Scientist: This site is a stretch of β-strands where acidic and small polar side chains lie among nonpolar ones. How does a binder cover the greasy parts without stranding the polar groups away from water? The target is a CdiI immunity protein domain-containing protein from Comamonadaceae, and the binder is a helical 76-residue minibinder.

Target sequence: MQLHYLDFDYSEDDAGNGVFDAMAAAWPEQLAALHAEVATVLGWAHAQFGEPGPIDEEADWDVDLGSLVETSERQTLAFDPVAQRLTAVPGAPGQPRHTVSVSISGRPAFCAALRERFGLDGP

Starting binder: SKVSVHLYMRDVFRYFADLYSEYGLFPLVQQAMDIYAKYVKKIANATSDEEIMEVLEEFLEEMEELYEEFLEEISQ

A model of the two together, with the target as the first chain:
Amino acid sequence: MQLHYLDFDYSEDDAGNGVFDAMAAAWPEQLAALHAEVATVLGWAHAQFGEPGPIDEEADWDVDLGSLVETSERQTLAFDPVAQRLTAVPGAPGQPRHTVSVSISGRPAFCAALRERFGLDGP
Amino acid sequence: SKVSVHLYMRDVFRYFADLYSEYGLFPLVQQAMDIYAKYVKKIANATSDEEIMEVLEEFLEEMEELYEEFLEEISQ
Repeated sequence: MQLHYLDFDYSEDDAGNGVFDAMAAAWPEQLAALHAEVATVLGWAHAQFGEPGPIDEEADWDVDLGSLVETSERQTLAFDPVAQRLTAVPGAPGQPRHTVSVSISGRPAFCAALRERFGLDGP
Repeated sequence: SKVSVHLYMRDVFRYFADLYSEYGLFPLVQQAMDIYAKYVKKIANATSDEEIMEVLEEFLEEMEELYEEFLEEISQ
């Protein structure tokens, strides 16, 4: 199974614990597909390994999610030489840009399963 | 360990990104995300304890510089 938006970087220790990290940006027309991809990964993790939690306790995996939406607005400035003033006219708002951050940590069996399930073993 | 350092960097990143978000300083949130993404790639490629600690130190320096920018912003 191949991911289209999430491009995970992976760190592993000598015990085989690991952390997968991705940040993905999307314009509005891509946002639903990005969210669905994240939900696919997390839905799989829940189904196979149960509830997330600290991996140094009873859980096999954990997750940290974040999101940011940026909006912008262009202004046009004009100079009135008679009044000696600038005027600013707001333009239409720009399209929002979404960024999603996903950090998934896991014990060895989880990390191996995630890499196999989504083809994260490199090129 | 590499994982412990990675998770520490993630926790530092999350703390400051949330802080900047509370103040509505979204350009700083984006900068924090950019810094974290850069150092996640560096930690993933580190092969020695010396490299791992160097990555951590550089990450913390950039995050501190960003935090100083935040402090100046809220003092105005």

Colleague: Every structure and binding effect here is inferred by computation, not observed. Each variant makes substitutions in the parent, meaning the best binder so far, and is compared with it.

Scientist: In binder helix 1, R14 forms a salt bridge with target D64 and a hydrogen bond to target S101. In helix 2, Q30 grazes target E70. What's the binding outcome of R14P with Q30M?

Colleague: A large predicted reduction, with no reliable bound arrangement. Proline removes the charged group and probably distorts the helix, though its effect can't be separated from methionine's.

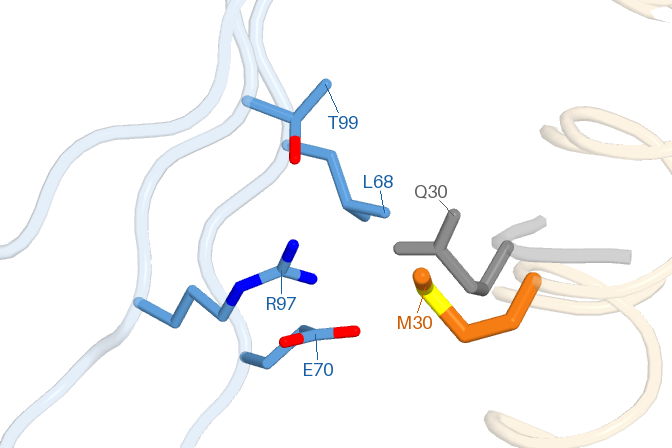
Q30M near target L68, E70, R97 and T99, with the old side chain gray, the new one orange and target residues blue. These views use one predicted model apiece and draw its polar contacts as dashes; the text follows the consensus of the predictions, so the two can differ.

Scientist: Binder I43, in helix 2, only brushes target S11. True or false: compared with the parent, I43V changes binding very little.

Colleague: False; predicted binding deteriorates. Valine still brushes target S11, but binder V40 loses its contact with target D21. The larger isoleucine may help position its neighbors.

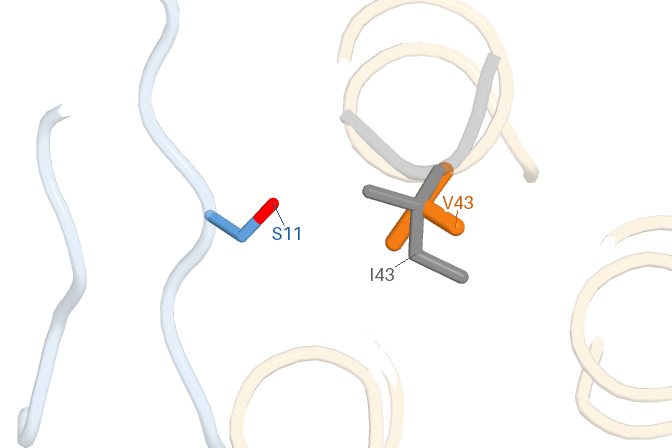
I43V beside target S11.

Scientist: Binder S1, in the opening loop, skims target D13, while V40 in helix 2 rests against target D9 and D21. What's the likely effect of S1Y with V40A?

Colleague: Likely a loss in modelled binding. Tyrosine finds no lasting partner, and alanine keeps only target D21. Some packing appears elsewhere, but binder R14 loses its hydrogen bond to target S101, and binder Y36 leaves target M23. Either substitution might be shifting the fit.

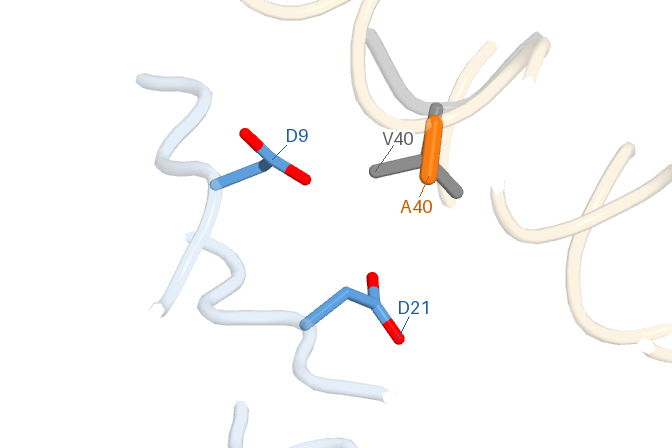
V40A with target D9 and D21.

Scientist: Binder K2, in helix 1, lies against target S11. What's the binding outcome of K2N?

Colleague: No meaningful shift is predicted, so the parent stays. Asparagine lightly touches target S11, E12 and D13, and binder Q30 now meets target L68. Lysine's charge seems dispensable here.

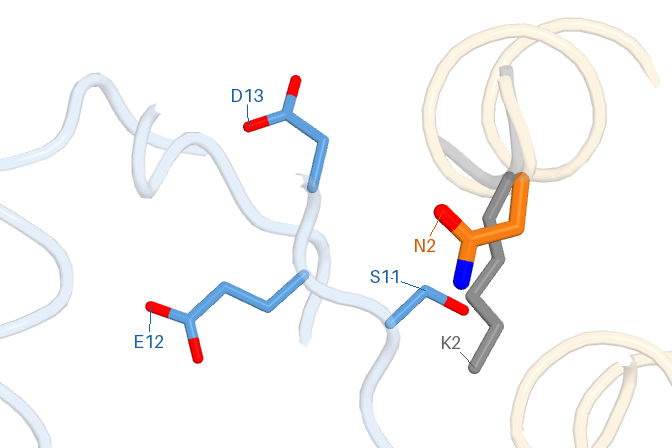
K2N near target S11, E12 and D13.

Scientist: Binder K2 and I43 both border target S11. True or false: K2G with I43T changes binding very little.

Colleague: False; computed binding deteriorates sharply, and no dependable complex emerges. Glycine may loosen helix 1, while threonine puts a polar group where even valine is unfavorable. Either could contribute.

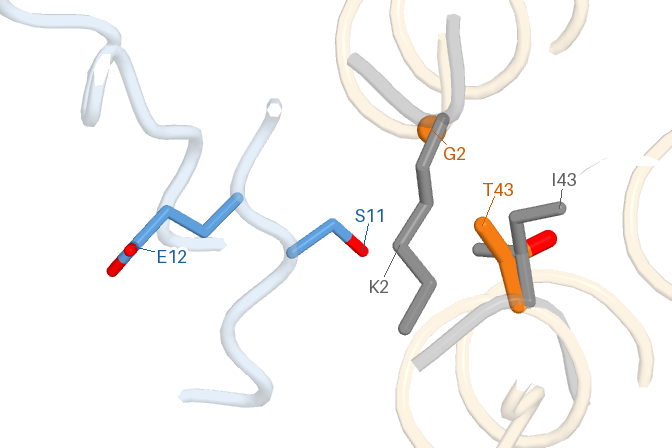
K2G and I43T with target S11 and E12.

Scientist: Binder F13, in helix 1, leans on target M23, and S1 sits at the edge of target D13. What's the likely effect of S1H with F13Y?

Colleague: A loss in binding is expected. Both new residues keep the old partners, so the contacts don't explain it.

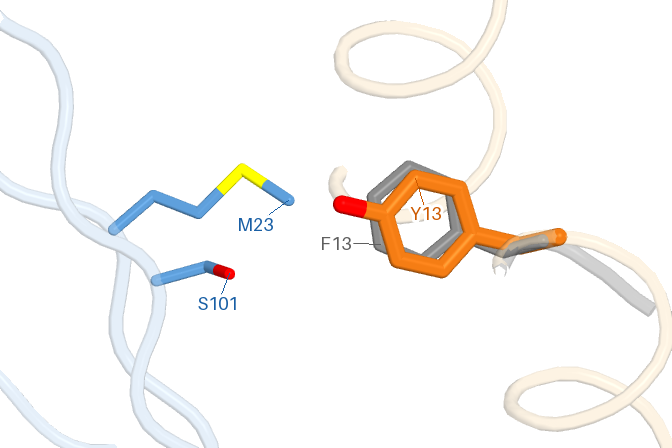
F13Y near target M23 and S101.

Scientist: In binder helix 2, M33 spans target M23, L68 and T99, while I43 just reaches target S11. What's the binding outcome of M33V with I43L?

Colleague: A large computed reduction. Leucine stays near target S11 and binder K2 picks up target E12, but valine retains only target M23. It probably lacks methionine's reach across this largely nonpolar patch, although leucine may share the blame.

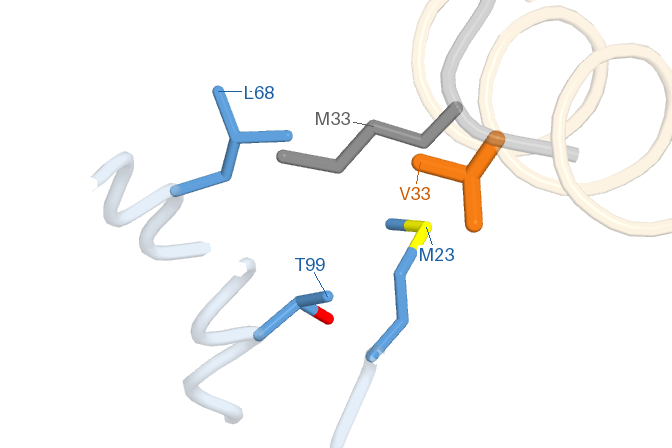
M33V with target M23, L68 and T99.

Scientist: Binder E22, in helix 1, has no persistent contact with the target. True or false: E22D changes binding very little.

Colleague: False; predicted binding improves, and this variant becomes the parent. Aspartate has no regular target partner either, so the contacts leave the gain unexplained.

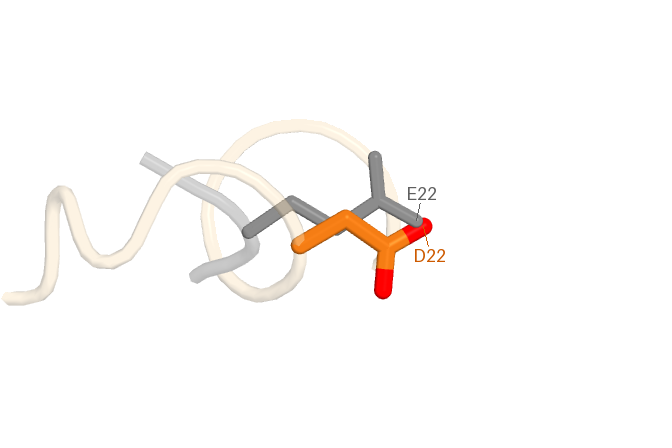
E22D, with no target residue close enough to draw.

Scientist: Binder R10, in helix 1, lies against target D64 and S103. A44, in helix 2, grazes target Y10 and S11. What's the likely effect of R10A with A44S?

Colleague: Likely a gain in modelled binding, and both join E22D in the parent. Serine hydrogen-bonds to the backbone of target Y10, while alanine only skims target S103. Helix 1 trades several contacts: binder L7 gains target S105, for instance, and binder R14 loses its salt bridge to target D64. The new hydrogen bond may outweigh the losses, but neither substitution is tested alone.

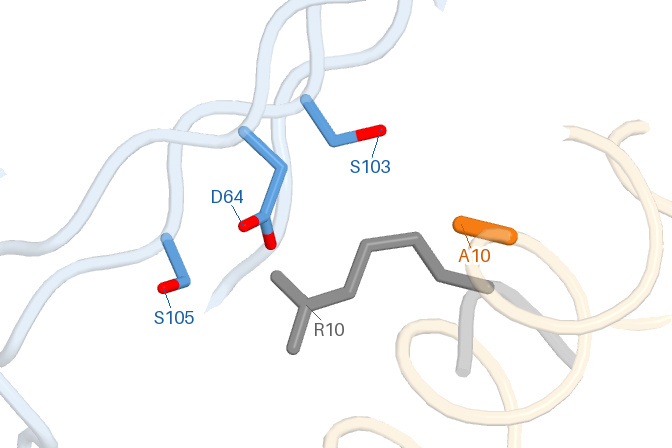
R10A near target D64, S103 and S105.

Scientist: Binder S44 now holds that backbone, and V40 sits against target D9 and D21. What's the binding outcome of V40H with S44H?

Colleague: A steep predicted reduction, and the binder can't be placed with confidence. Serine's hydroxyl is gone, and rings one helical turn apart may crowd the target's strands.

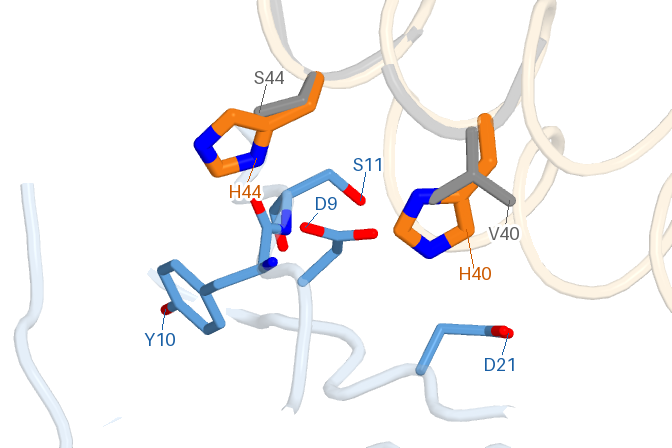
V40H and S44H laid onto the parent's pose, with target D9, Y10, S11 and D21.

Scientist: Binder V3, in helix 1, nestles among target D13, N17, G18 and V19, and S44 bonds to target Y10. True or false: V3Y with S44Y changes binding very little.

Colleague: False; modelled binding deteriorates greatly, leaving no trustworthy pose. Both substitutions put a bulky ring where a small side chain fits, so crowding at either position is plausible.

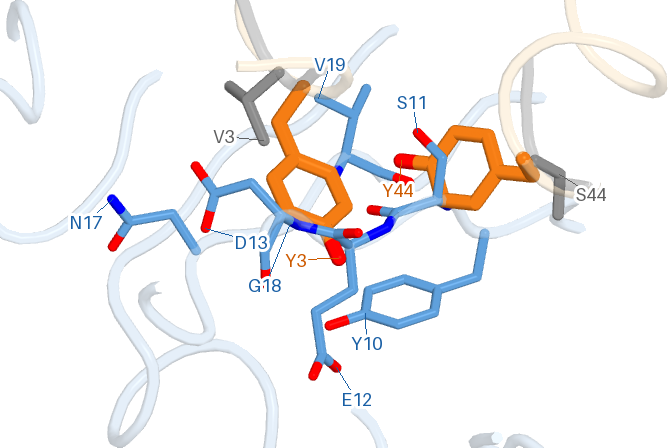
V3Y and S44Y laid onto the parent's pose, with target Y10 to D13 and N17 to V19.

Scientist: Binder S21, in helix 1, brushes target L68 and V69, and M33 still covers target M23, L68 and T99. What's the likely effect of S21V with M33R?

Colleague: Likely a large loss, as the prediction finds no convincing complex. Burying arginine's charge against methionine and leucine would probably be costly. Valine also suits helices rather poorly, so the cause remains uncertain.

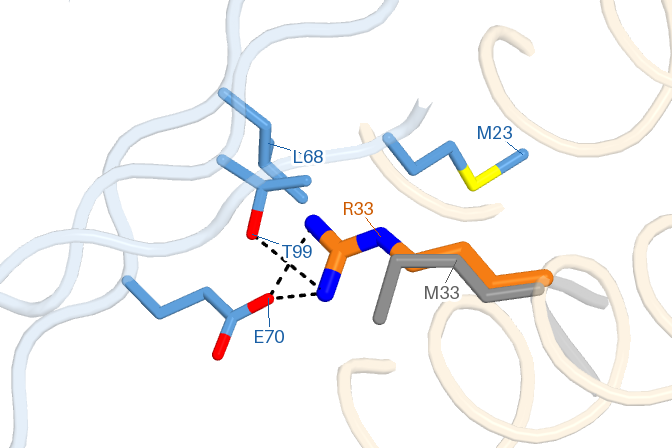
M33R near target M23, L68, E70 and T99.

Scientist: In this parent, L7 in helix 1 contacts target V19 and S105, and F26 in helix 2 contacts target E70. What's the binding outcome of L7Y with F26L?

Colleague: A large reduction is predicted, without a dependable bound structure. Tyrosine may be too big for the space against the strands, or leucine may fail to replace phenylalanine's broad face.

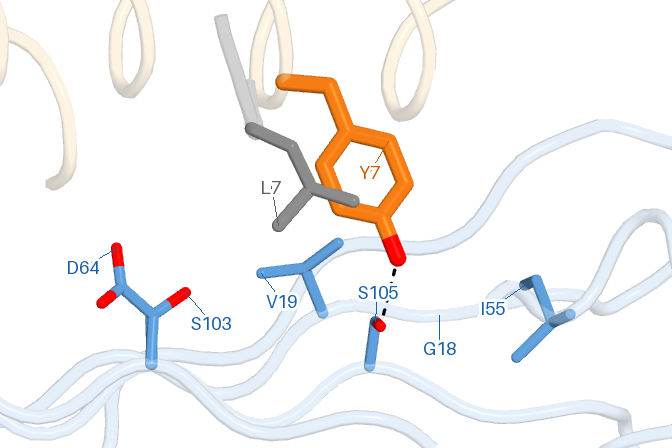
L7Y among target G18, V19, I55, D64, S103 and S105.

Scientist: Binder A10 scarcely reaches target S103, and Q30 now hydrogen-bonds to target R97. True or false: A10R with Q30R changes binding very little.

Colleague: False; computed binding improves, and both are carried forward. Binder R30 lies along target L68 and E70, forms a salt bridge with that glutamate and hydrogen-bonds to target T99, though it approaches the like charge of target R97. Restored binder R10 meets target D64 and S103 again, and binder R14 regains its salt bridge, while binder V3 trades target N17 and V19 for E12. Both arginines plausibly suit their acidic neighbors, so neither gets sole credit.

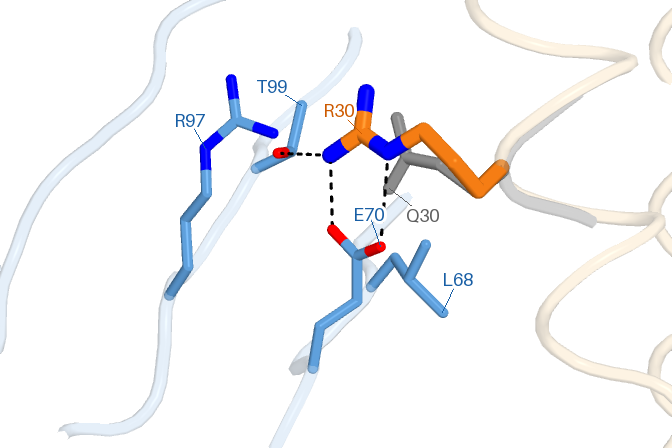
Q30R near target L68, E70, R97 and T99, with the old binder laid onto the new pose.

Scientist: Binder V40 still rests against target D9 and D21. What's the likely effect of V40K?

Colleague: Likely no real change in predicted binding, so the parent keeps valine. Lysine forms a salt bridge with target D9, hydrogen-bonds to the backbone of target D21 and reaches target A22. Binder R10 and S44 gain contacts too. Perhaps the cost of stripping water from lysine and restraining it cancels the benefit, especially as binder K41 already pairs with target D9.

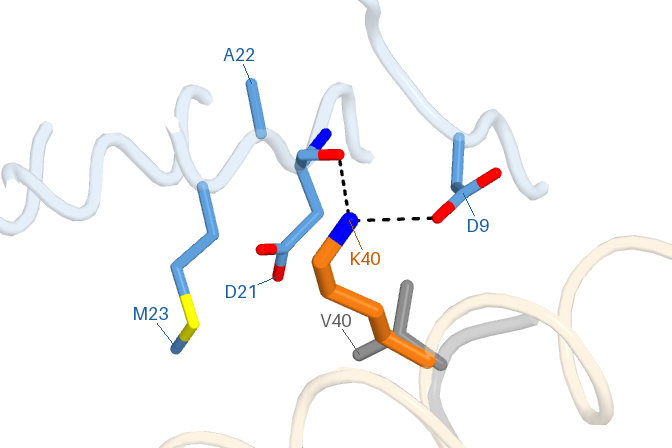
V40K with target D9, D21, A22 and M23.

Scientist: Binder R30 engages target L68, E70 and T99, close to target R97. What's the binding outcome of R30I?

Colleague: A large modelled reduction. Isoleucine still touches target L68 and E70, but the salt bridge and hydrogen bond disappear. Since this substitution comes alone, it suggests that those polar interactions outweigh any repulsion from target R97.

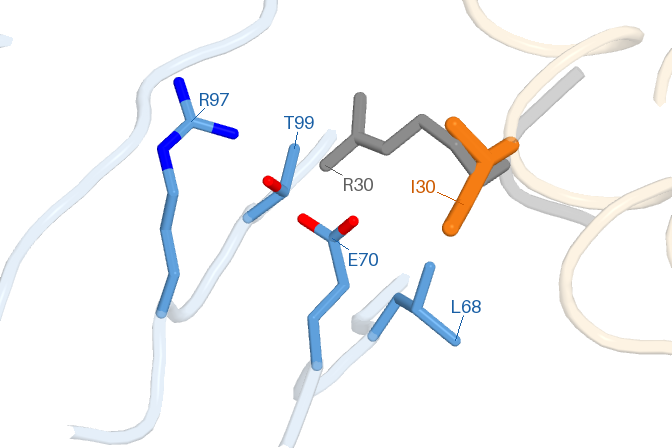
R30I near target L68, E70, R97 and T99.

Scientist: Which design comes out best overall?

Colleague: The one carrying E22D, Q30R and A44S, with position 10 back to arginine. It is predicted to bind far better than the starting binder, and its interface is modelled with confidence.

Final binder: SKVSVHLYMRDVFRYFADLYSDYGLFPLVRQAMDIYAKYVKKISNATSDEEIMEVLEEFLEEMEELYEEFLEEISQ

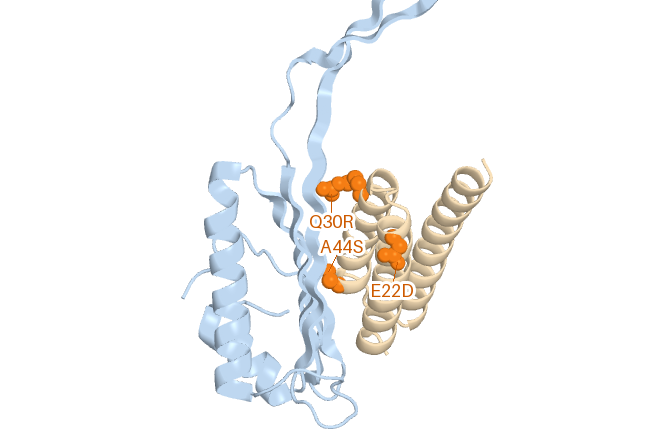
The whole final complex, with the target pale blue, the binder pale orange and the side chains that differ from the start as orange spheres.

Scientist: So what does this target want from a binder?

Colleague: The predictions favor a nonpolar patch flanked by well-placed polar groups. Binder F13, F26, V29 and the long, flexible M33 cover target M23 and L68, while binder L7 covers target V19. Positive side chains answer the acids: binder R30 pairs with target E70, R14 with target D64, and K41 with target D9. Binder H6 and Y36 hydrogen-bond to target D21, though neither is varied here.

Single substitutions favor arginine over isoleucine at binder position 30, isoleucine over valine at 43 and, for unclear reasons, aspartate over glutamate at 22. Paired substitutions give weaker evidence, but they favor a small serine at 44 and argue against proline at 14, a short or charged residue at 33, and bulky rings at 3, 7, 40 or 44. Extra contacts alone need not improve predicted binding, as lysine at 40 shows.